Client: The target is the UPF0033 domain-containing protein from Caldisphaera.

Target sequence: MKKIDLTNLDCPEPMVLAYRELSKLDQGEEVEIIMDNEDCAYSSYNLIKNSGVALVTIVNETNKLYKLHVIKLRDLRNSMFAL

Starting minibinder: MTAREREKREFERLARSQIRMLRRFLRRVRRNPTRRSEQIAREFAQIIQAYLRYLGGQFGPEAEREFQDVANE

This is the structural model for those sequences.
């Protein structure tokens, strides 16, 4: 499982980088993404959740660390990001 | 209120939240522009635009117009 550290970056850069990494995943692949900004972490969670391209959970491990666990799905929603 | 109407309102709230984040970031970029921060702003706007196309196809154009206003600031 790939781990991606996106801490110490100004929002929204972690969200952009997370999206880039998710675009590279094959169906069924998993990644763990670590962020240290609450707004950025939850915004990323919501964008990924609503995209339909992946399953995502978010866990706050400390006051400042957020782990997103993402499992790439079959691309069942083609209009949002495929076009 | 129907389930579809609730879903529409939730997507609009999320889109507006992302647009506000873009607006705040663009203000920072304009104060201290760099190639990196400008590229991040462009990519973030593209992500929001893709999300809004999905929402606009089902839920309406108002958030799309608000996004366009922010992108042109």
């Amino acid at each position: 499982m790939k781990k991606i550290d996106l801490t110490n970056l100004d929002c929204p850069e972690p969200m952009v980088l997370a999206y880039r990494e998710l675009s590279k995943l094959d169906q069924g692949e998993e990644v763990e993404i670590i962020m240290d900004n609450e707004d950025c972490a939850y915004s990323s969670y919501n964008l990924i959740k609503n995209s339909g391209v992946a399953l995502v959970t978010i866990v706050n491990e400390t006051n400042k660390l957020y782990k997103l666990h993402v499992i790439k799905l079959r691309d069942l929603r083609n209009s949002m990001f495929a076009l | 209120m129907t389930a579809r109407e609730r879903e529409k309102r939730e997507f609009e709230r999320l889109a507006r939240s992302q647009i506000r984040m873009l607006r705040r970031f663009l203000r920072r970029v304009r104060r201290n522009p760099t190639r990196r921060s400008e590229q991040i702003a462009r990519e973030f706007a593209q992500i929001i635009q893709a999300y809004l196309r999905y929402l606009g196809g089902q839920f309406g154009p108002e958030a799309e117009r608000e996004f366009q206003d922010v992108a042109n600031e």

Consultant: All structures and binding outcomes here are computed predictions, not measurements.

Client: The first mutation is L14F, in helix 1, where the binder's leucine rests against the target's Asn46. In short, what is the expected effect on binding?

Consultant: It is expected to enhance binding. Phe14 keeps that contact and also reaches the target's Ser43 and Leu47, so the larger ring probably covers this helical surface more fully. This design becomes the parent, on which further mutations are made.

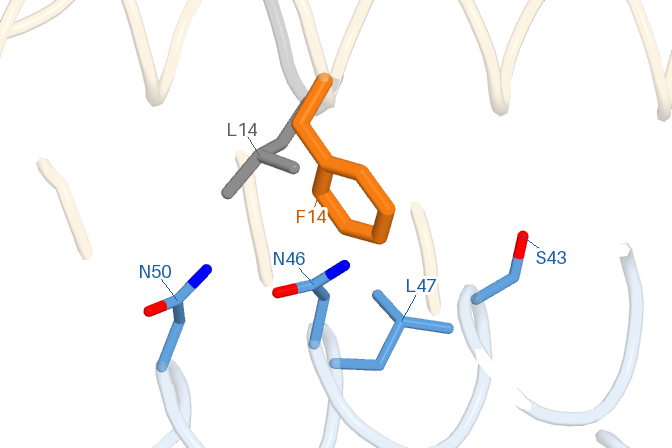
L14F near target Ser43, Asn46, Leu47 and Asn50, with the old side chain gray, the new one orange and target residues blue. Dashes in these pictures mark polar contacts in a single prediction; the discussion ignores those that don't recur across predictions.

Client: In the binder's helix 2, Gln39 grazes target Arg20, while Phe44 lies against target Pro12, Met15 and Val16. Is Q39D with F44M expected to be affinity-enhancing or affinity-reducing?

Consultant: Expected to be reducing, so the parent stays. Met44 touches the same residues, and Asp39 has no lasting contact. A flexible chain may fill this hydrophobic patch less well than a ring, but either mutation could be responsible.

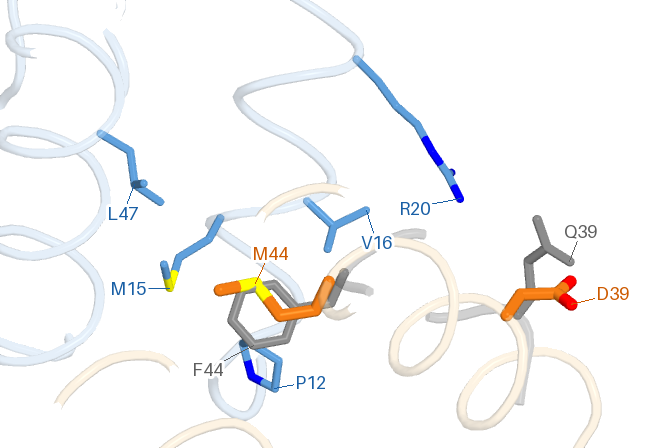
F44M and Q39D, with target Pro12, Met15, Val16 and Arg20.

Client: Binder Phe14 covers target Ser43, Asn46 and Leu47. Should I worry that F14N might wreck binding?

Consultant: Yes, binding is predicted to worsen. Of those partners, Asn14 keeps only Asn46. The small polar side chain probably buries too little surface, and a new salt bridge from binder Glu10 to target Lys49 doesn't make up for it.

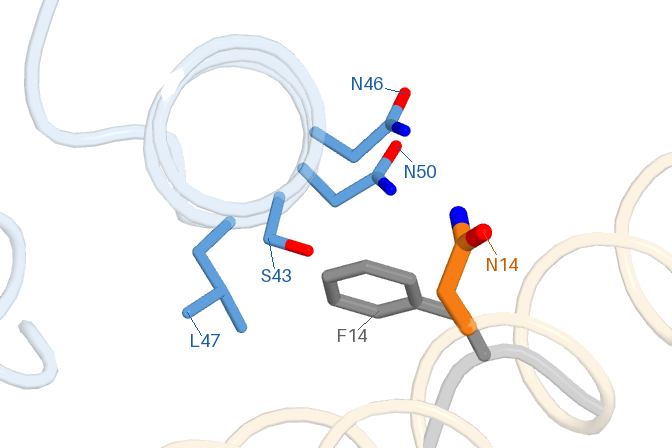
F14N beside target Ser43, Asn46 and Leu47.

Client: Binder Phe11 touches target Asn50, and binder Arg36 forms a salt bridge with target Glu13. True or false: F11Y with R36E would boost affinity.

Consultant: False; predicted affinity stays about level, and neither is kept. Tyr11 only brushes Asn50. Glu36 sits near the like-charged Glu13 but pairs with target Arg20, so repulsion and attraction may roughly cancel.

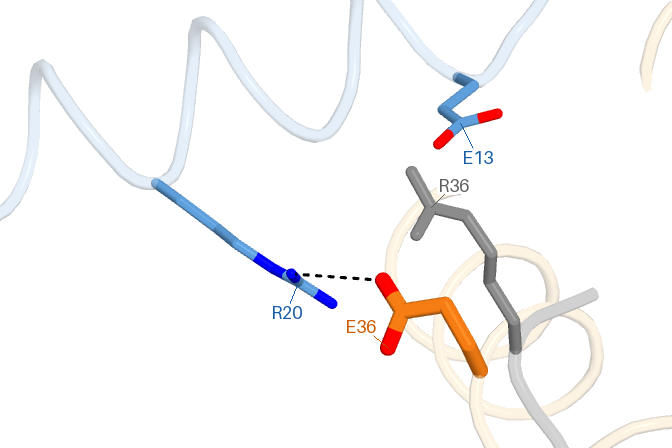
R36E with target Glu13 and Arg20.

Client: Arg4, in the binder's helix 1, has no stable contact with the target. What effect should R4Y have?

Consultant: Essentially none is expected. Tyr4 finds no partner either, which suggests this position lies outside the interface. The parent keeps Arg4.

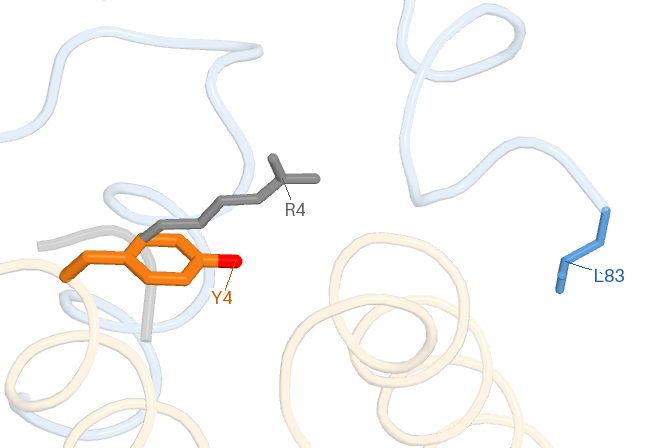
R4Y, shown with target Leu83.

Client: Binder Glu43 leans on target Val16 and forms a salt bridge with target Arg20. Would E43Q enhance or reduce affinity?

Consultant: It is expected to do neither, so Glu43 stays. Gln43 still meets Val16 and hydrogen-bonds to Arg20, while binder Tyr54 picks up target Met80. A neutral side chain of the same length apparently serves about as well.

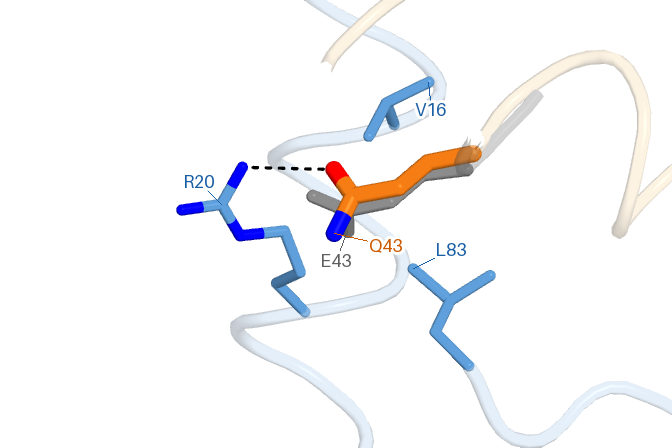
E43Q beside target Val16 and Arg20.

Client: Ile40, in the binder's helix 2, sits against target Glu13 and Val16. I'm worried I40F might hurt binding. Should I be?

Consultant: Yes, binding is predicted to weaken. Phe40 adds target Leu17 to those contacts, but binder Phe44 loses target Val16 and binder Ile47 loses target Leu47. The bulky ring may prop its helix away from the surface.

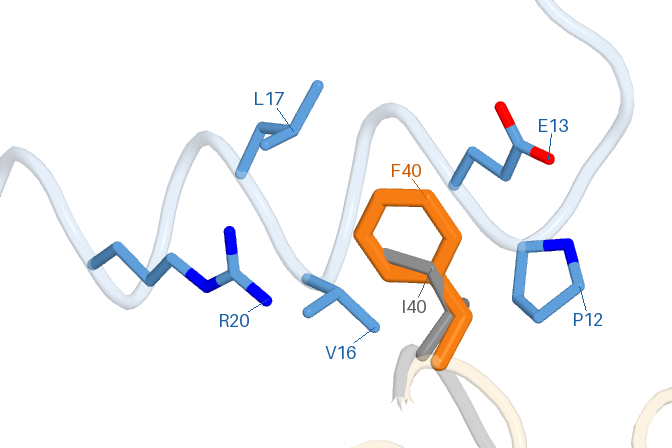
I40F among target Glu13, Val16 and Leu17.

Client: Further along helix 2, Tyr54 only skims target Asn50, Ser51 and Arg77 through Met80, and binder Leu55 has no regular partner. True or false: Y54R with L55H would boost affinity.

Consultant: True, predicted affinity goes up, and this design is the new parent. Arg54 settles against target Ser51, while His55 touches target Asn50 and hydrogen-bonds to its backbone. Polar side chains plausibly suit this spot, where a target helix gives way to a loop, though the gain belongs to the pair.

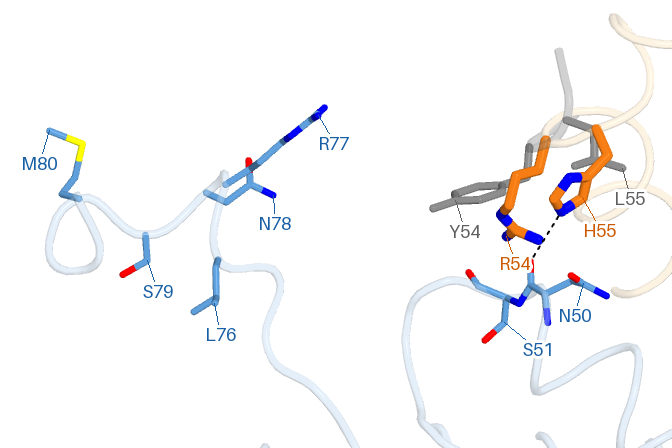
Y54R and L55H, with target Asn50, Ser51 and Leu76 through Met80.

Client: Binder Glu43 meets target Val16 and Arg20, and binder Phe44 covers target Pro12, Met15 and Val16. What is the expected effect of E43D with F44N?

Consultant: It is expected to diminish binding greatly. No reliable bound arrangement emerges, so there are no new contacts to describe. Putting a small amide on a hydrophobic patch while shortening the neighboring acid probably removes too much support.

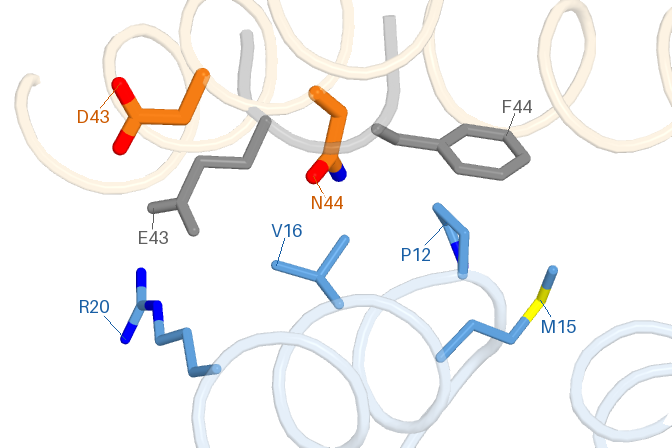
F44N and E43D laid onto the parent's pose, with target Pro12, Met15, Val16 and Arg20.

Client: Binder Phe25 touches target Pro12, and binder Ile47 touches target Val16, Tyr19 and Leu47. Is F25S with I47Y likely to enhance or reduce affinity?

Consultant: It is expected to reduce it. Ser25 still reaches Pro12, but Tyr47 loses Leu47, and binder Phe44 loses Val16, despite added contacts elsewhere. Serine may cover too little, or tyrosine may crowd its neighbors; the effects can't be separated.

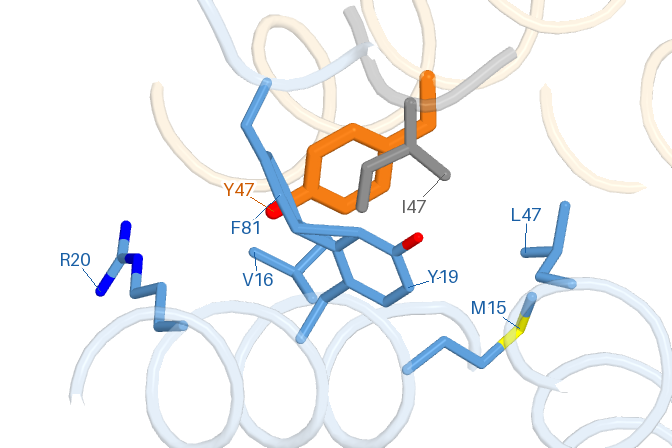
I47Y near target Val16, Tyr19 and Leu47.

Client: Binder Phe14 lies on target Ser43, Asn46 and Leu47, and binder Met21 on target Pro12 and Met15. Should F14S with M21I worry me?

Consultant: Yes, binding is predicted to worsen sharply. Ser14 merely grazes target Asn46 and Asn50, and Ile21 trades target Met15 for Cys11. Binder Gln18 loses its hydrogen bond to target Ser43, though binder Tyr51 gains one to Asn50. Losing the ring probably matters, but M21I may contribute.

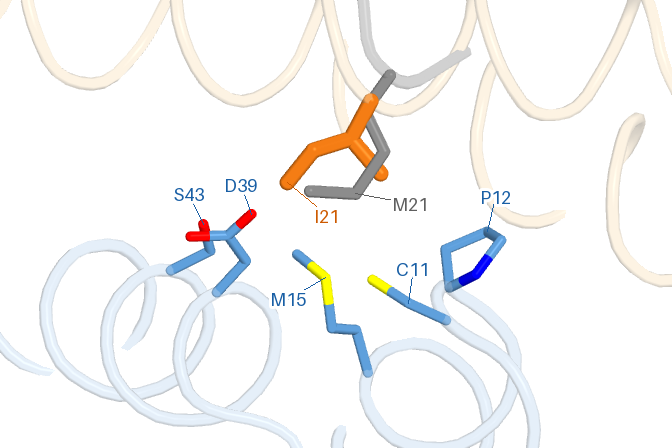
M21I near target Cys11, Pro12 and Met15.

Client: With binder Phe14 on that same patch and binder Arg54 against target Ser51, true or false: F14L with R54E would boost affinity.

Consultant: False; predicted affinity goes far down. Leu14 keeps target Asn46 and Leu47 but loses Ser43, and Glu54 only brushes target Ser51, Asn78 and Ser79. Undoing the favorable L14F likely explains part of the drop, and the charge reversal may add to it.

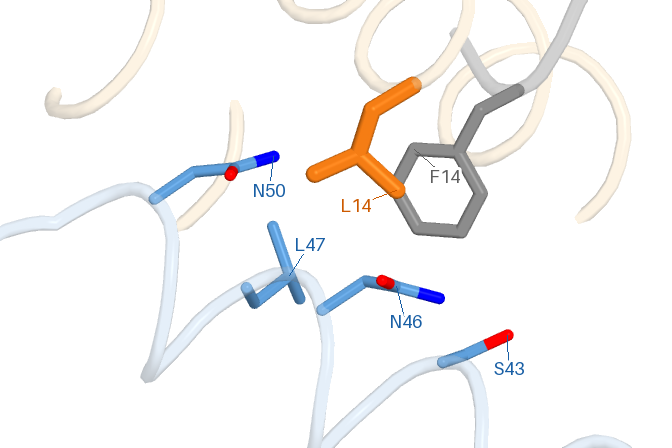
F14L beside target Ser43, Asn46 and Leu47.

Client: Binder Phe44 spans target Pro12, Met15 and Val16. Briefly, what should F44V do?

Consultant: It is expected to diminish binding. Val44 reaches only Pro12. Valine is hydrophobic too, so the patch seems to need size as well as nonpolar character.

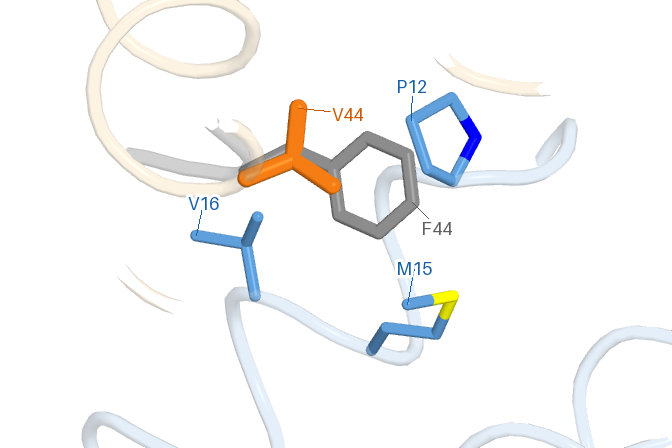
F44V with target Pro12, Met15 and Val16.

Client: Is F14Y, which adds a hydroxyl to the binder's ring over target Ser43, Asn46 and Leu47, affinity-enhancing or affinity-reducing?

Consultant: Expected to be reducing. Tyr14 keeps those partners and hydrogen-bonds to the backbone of Ser43, but binder Tyr51 loses target Leu47 and binder Arg54 loses target Ser51. Accommodating the hydroxyl may shift helix 2, costing more than the bond returns.

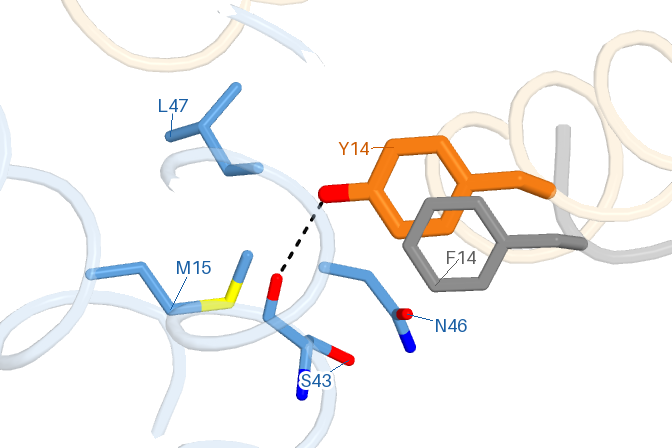
F14Y with target Met15, Ser43, Asn46 and Leu47.

Client: Binder His55 touches target Asn50 and hydrogen-bonds to its backbone. I'm worried H55V might wreck binding. Should I be?

Consultant: No, it is predicted to leave binding about the same. Val55 has no lasting target contact, so the histidine's bond looks dispensable, hinting that Arg54 matters more in the earlier pair. The parent keeps His55.

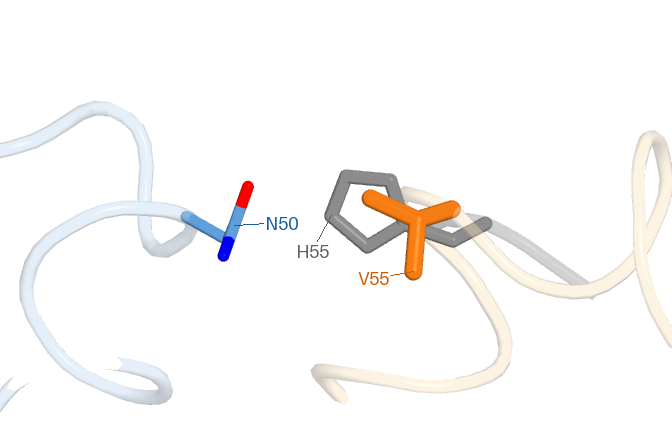
H55V near target Asn50.

Client: Binder Met21 rests on target Pro12 and Met15. True or false: M21R would boost affinity.

Consultant: False; modelled affinity stays roughly level, and Met21 remains. Arg21 keeps Met15, forms a salt bridge with target Asp39 and hydrogen-bonds to target Ser43. Those gains may be offset by losing Pro12 and partly burying a charge.

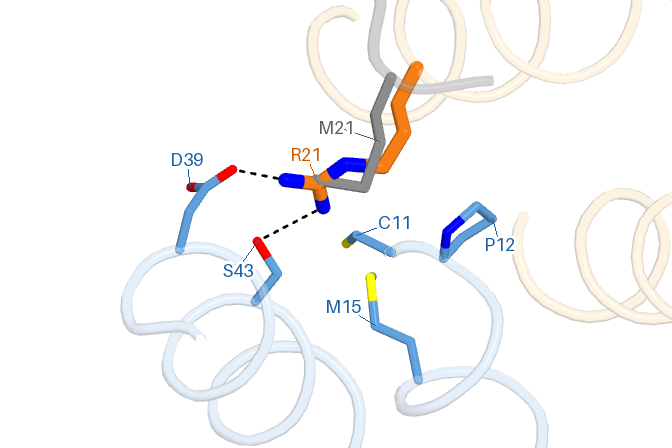
M21R among target Pro12, Met15, Asp39 and Ser43.

Client: Binder Phe14 contacts target Ser43, Asn46 and Leu47, and binder Glu43 contacts target Val16 and Arg20. What is the expected effect of F14M with E43D?

Consultant: Binding is expected to diminish greatly. Asp43 preserves its contacts, salt bridge included, but Met14 holds only Asn46. Binder Gln18 loses its bond to target Ser43, and binder Arg54 leaves target Ser51. That points toward the missing ring, without excluding a cost from the shorter acid.

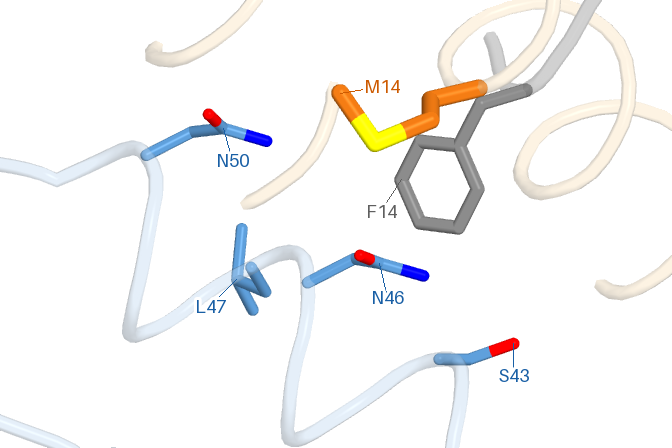
F14M beside target Ser43, Asn46 and Leu47.

Client: Ala71, in the binder's helix 3, makes no sustained target contact. Would A71L enhance or reduce affinity?

Consultant: It is expected to enhance it, making this design the parent. Leu71 doesn't engage the target either, though binder Phe11 regains target Asn50. The contacts don't readily explain the gain; leucine might steady the binder's own helical bundle.

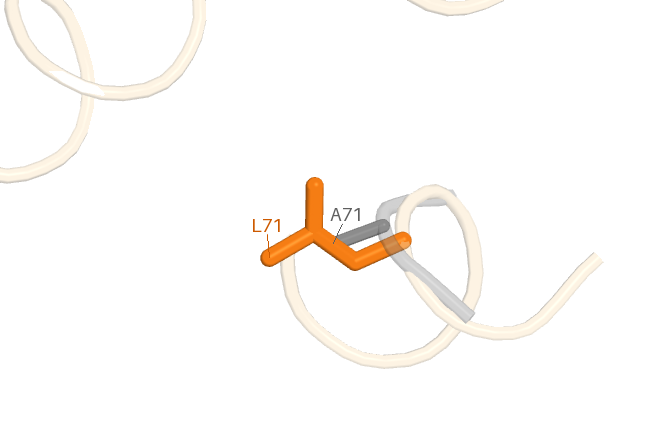
A71L, with no target residue close enough to draw.

Client: Binder Phe44 sits on target Pro12, Met15 and Val16. Should I worry about F44H?

Consultant: Yes, binding is predicted to worsen. His44 touches the same residues, but its smaller, more polar ring probably suits them less well. The binder's Met21, Tyr51 and Arg54 also lose target Met15, Leu47 and Ser51, respectively.

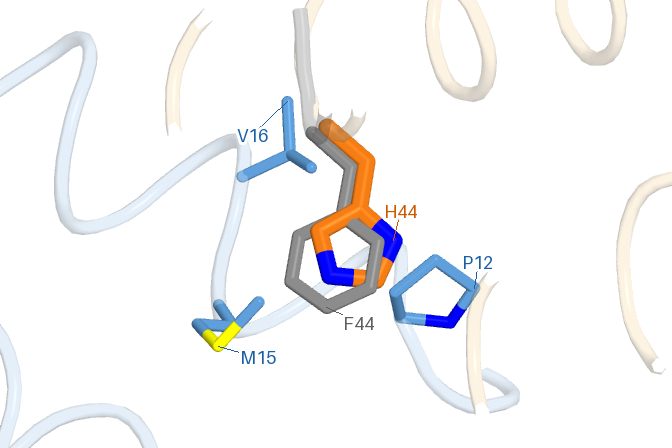
F44H with target Pro12, Met15 and Val16.

Client: Which design is best overall?

Consultant: The one carrying L14F, Y54R, L55H and A71L. It is predicted to bind far better than the start, with a confidently modelled interface.

Final sequence: MTAREREKREFERFARSQIRMLRRFLRRVRRNPTRRSEQIAREFAQIIQAYLRRHGGQFGPEAEREFQDVLNE

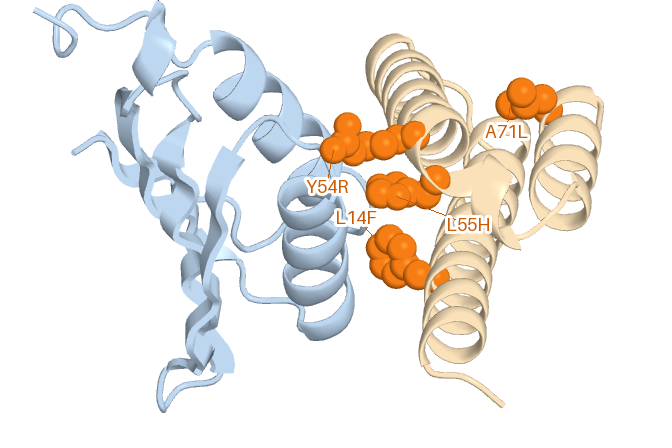
The final complex, with the target pale blue, the binder pale orange and side chains that differ from the start as orange spheres.

Client: What does this target want from a binder?

Consultant: The predictions favor phenylalanine at binder position 14, over target Ser43, Asn46 and Leu47, and at 44, over target Pro12, Met15 and Val16. Every design replacing either ring fares worse, even with tyrosine at 14 or histidine at 44. Isoleucine is preferred to phenylalanine at 40. Binder Phe25 and Ile47 are worth keeping, though they are only tested together.

In the final model, binder Gln18 hydrogen-bonds to target Ser43, binder Arg28 bonds to the backbone of target Cys11, and binder Tyr51 lies on target Leu47, but none of these is varied. Near target Asn50 and Ser51, the predictions favor binder Arg54 with either histidine or valine at 55. Away from the interface, they favor Leu71.

Binder positions 21 and 43 allow some choice: methionine or arginine at 21, glutamate or glutamine at 43. What to avoid, going by the predictions, is shrinking the key rings, making them more polar, or adding bulk that wins a contact while its neighbors lose theirs.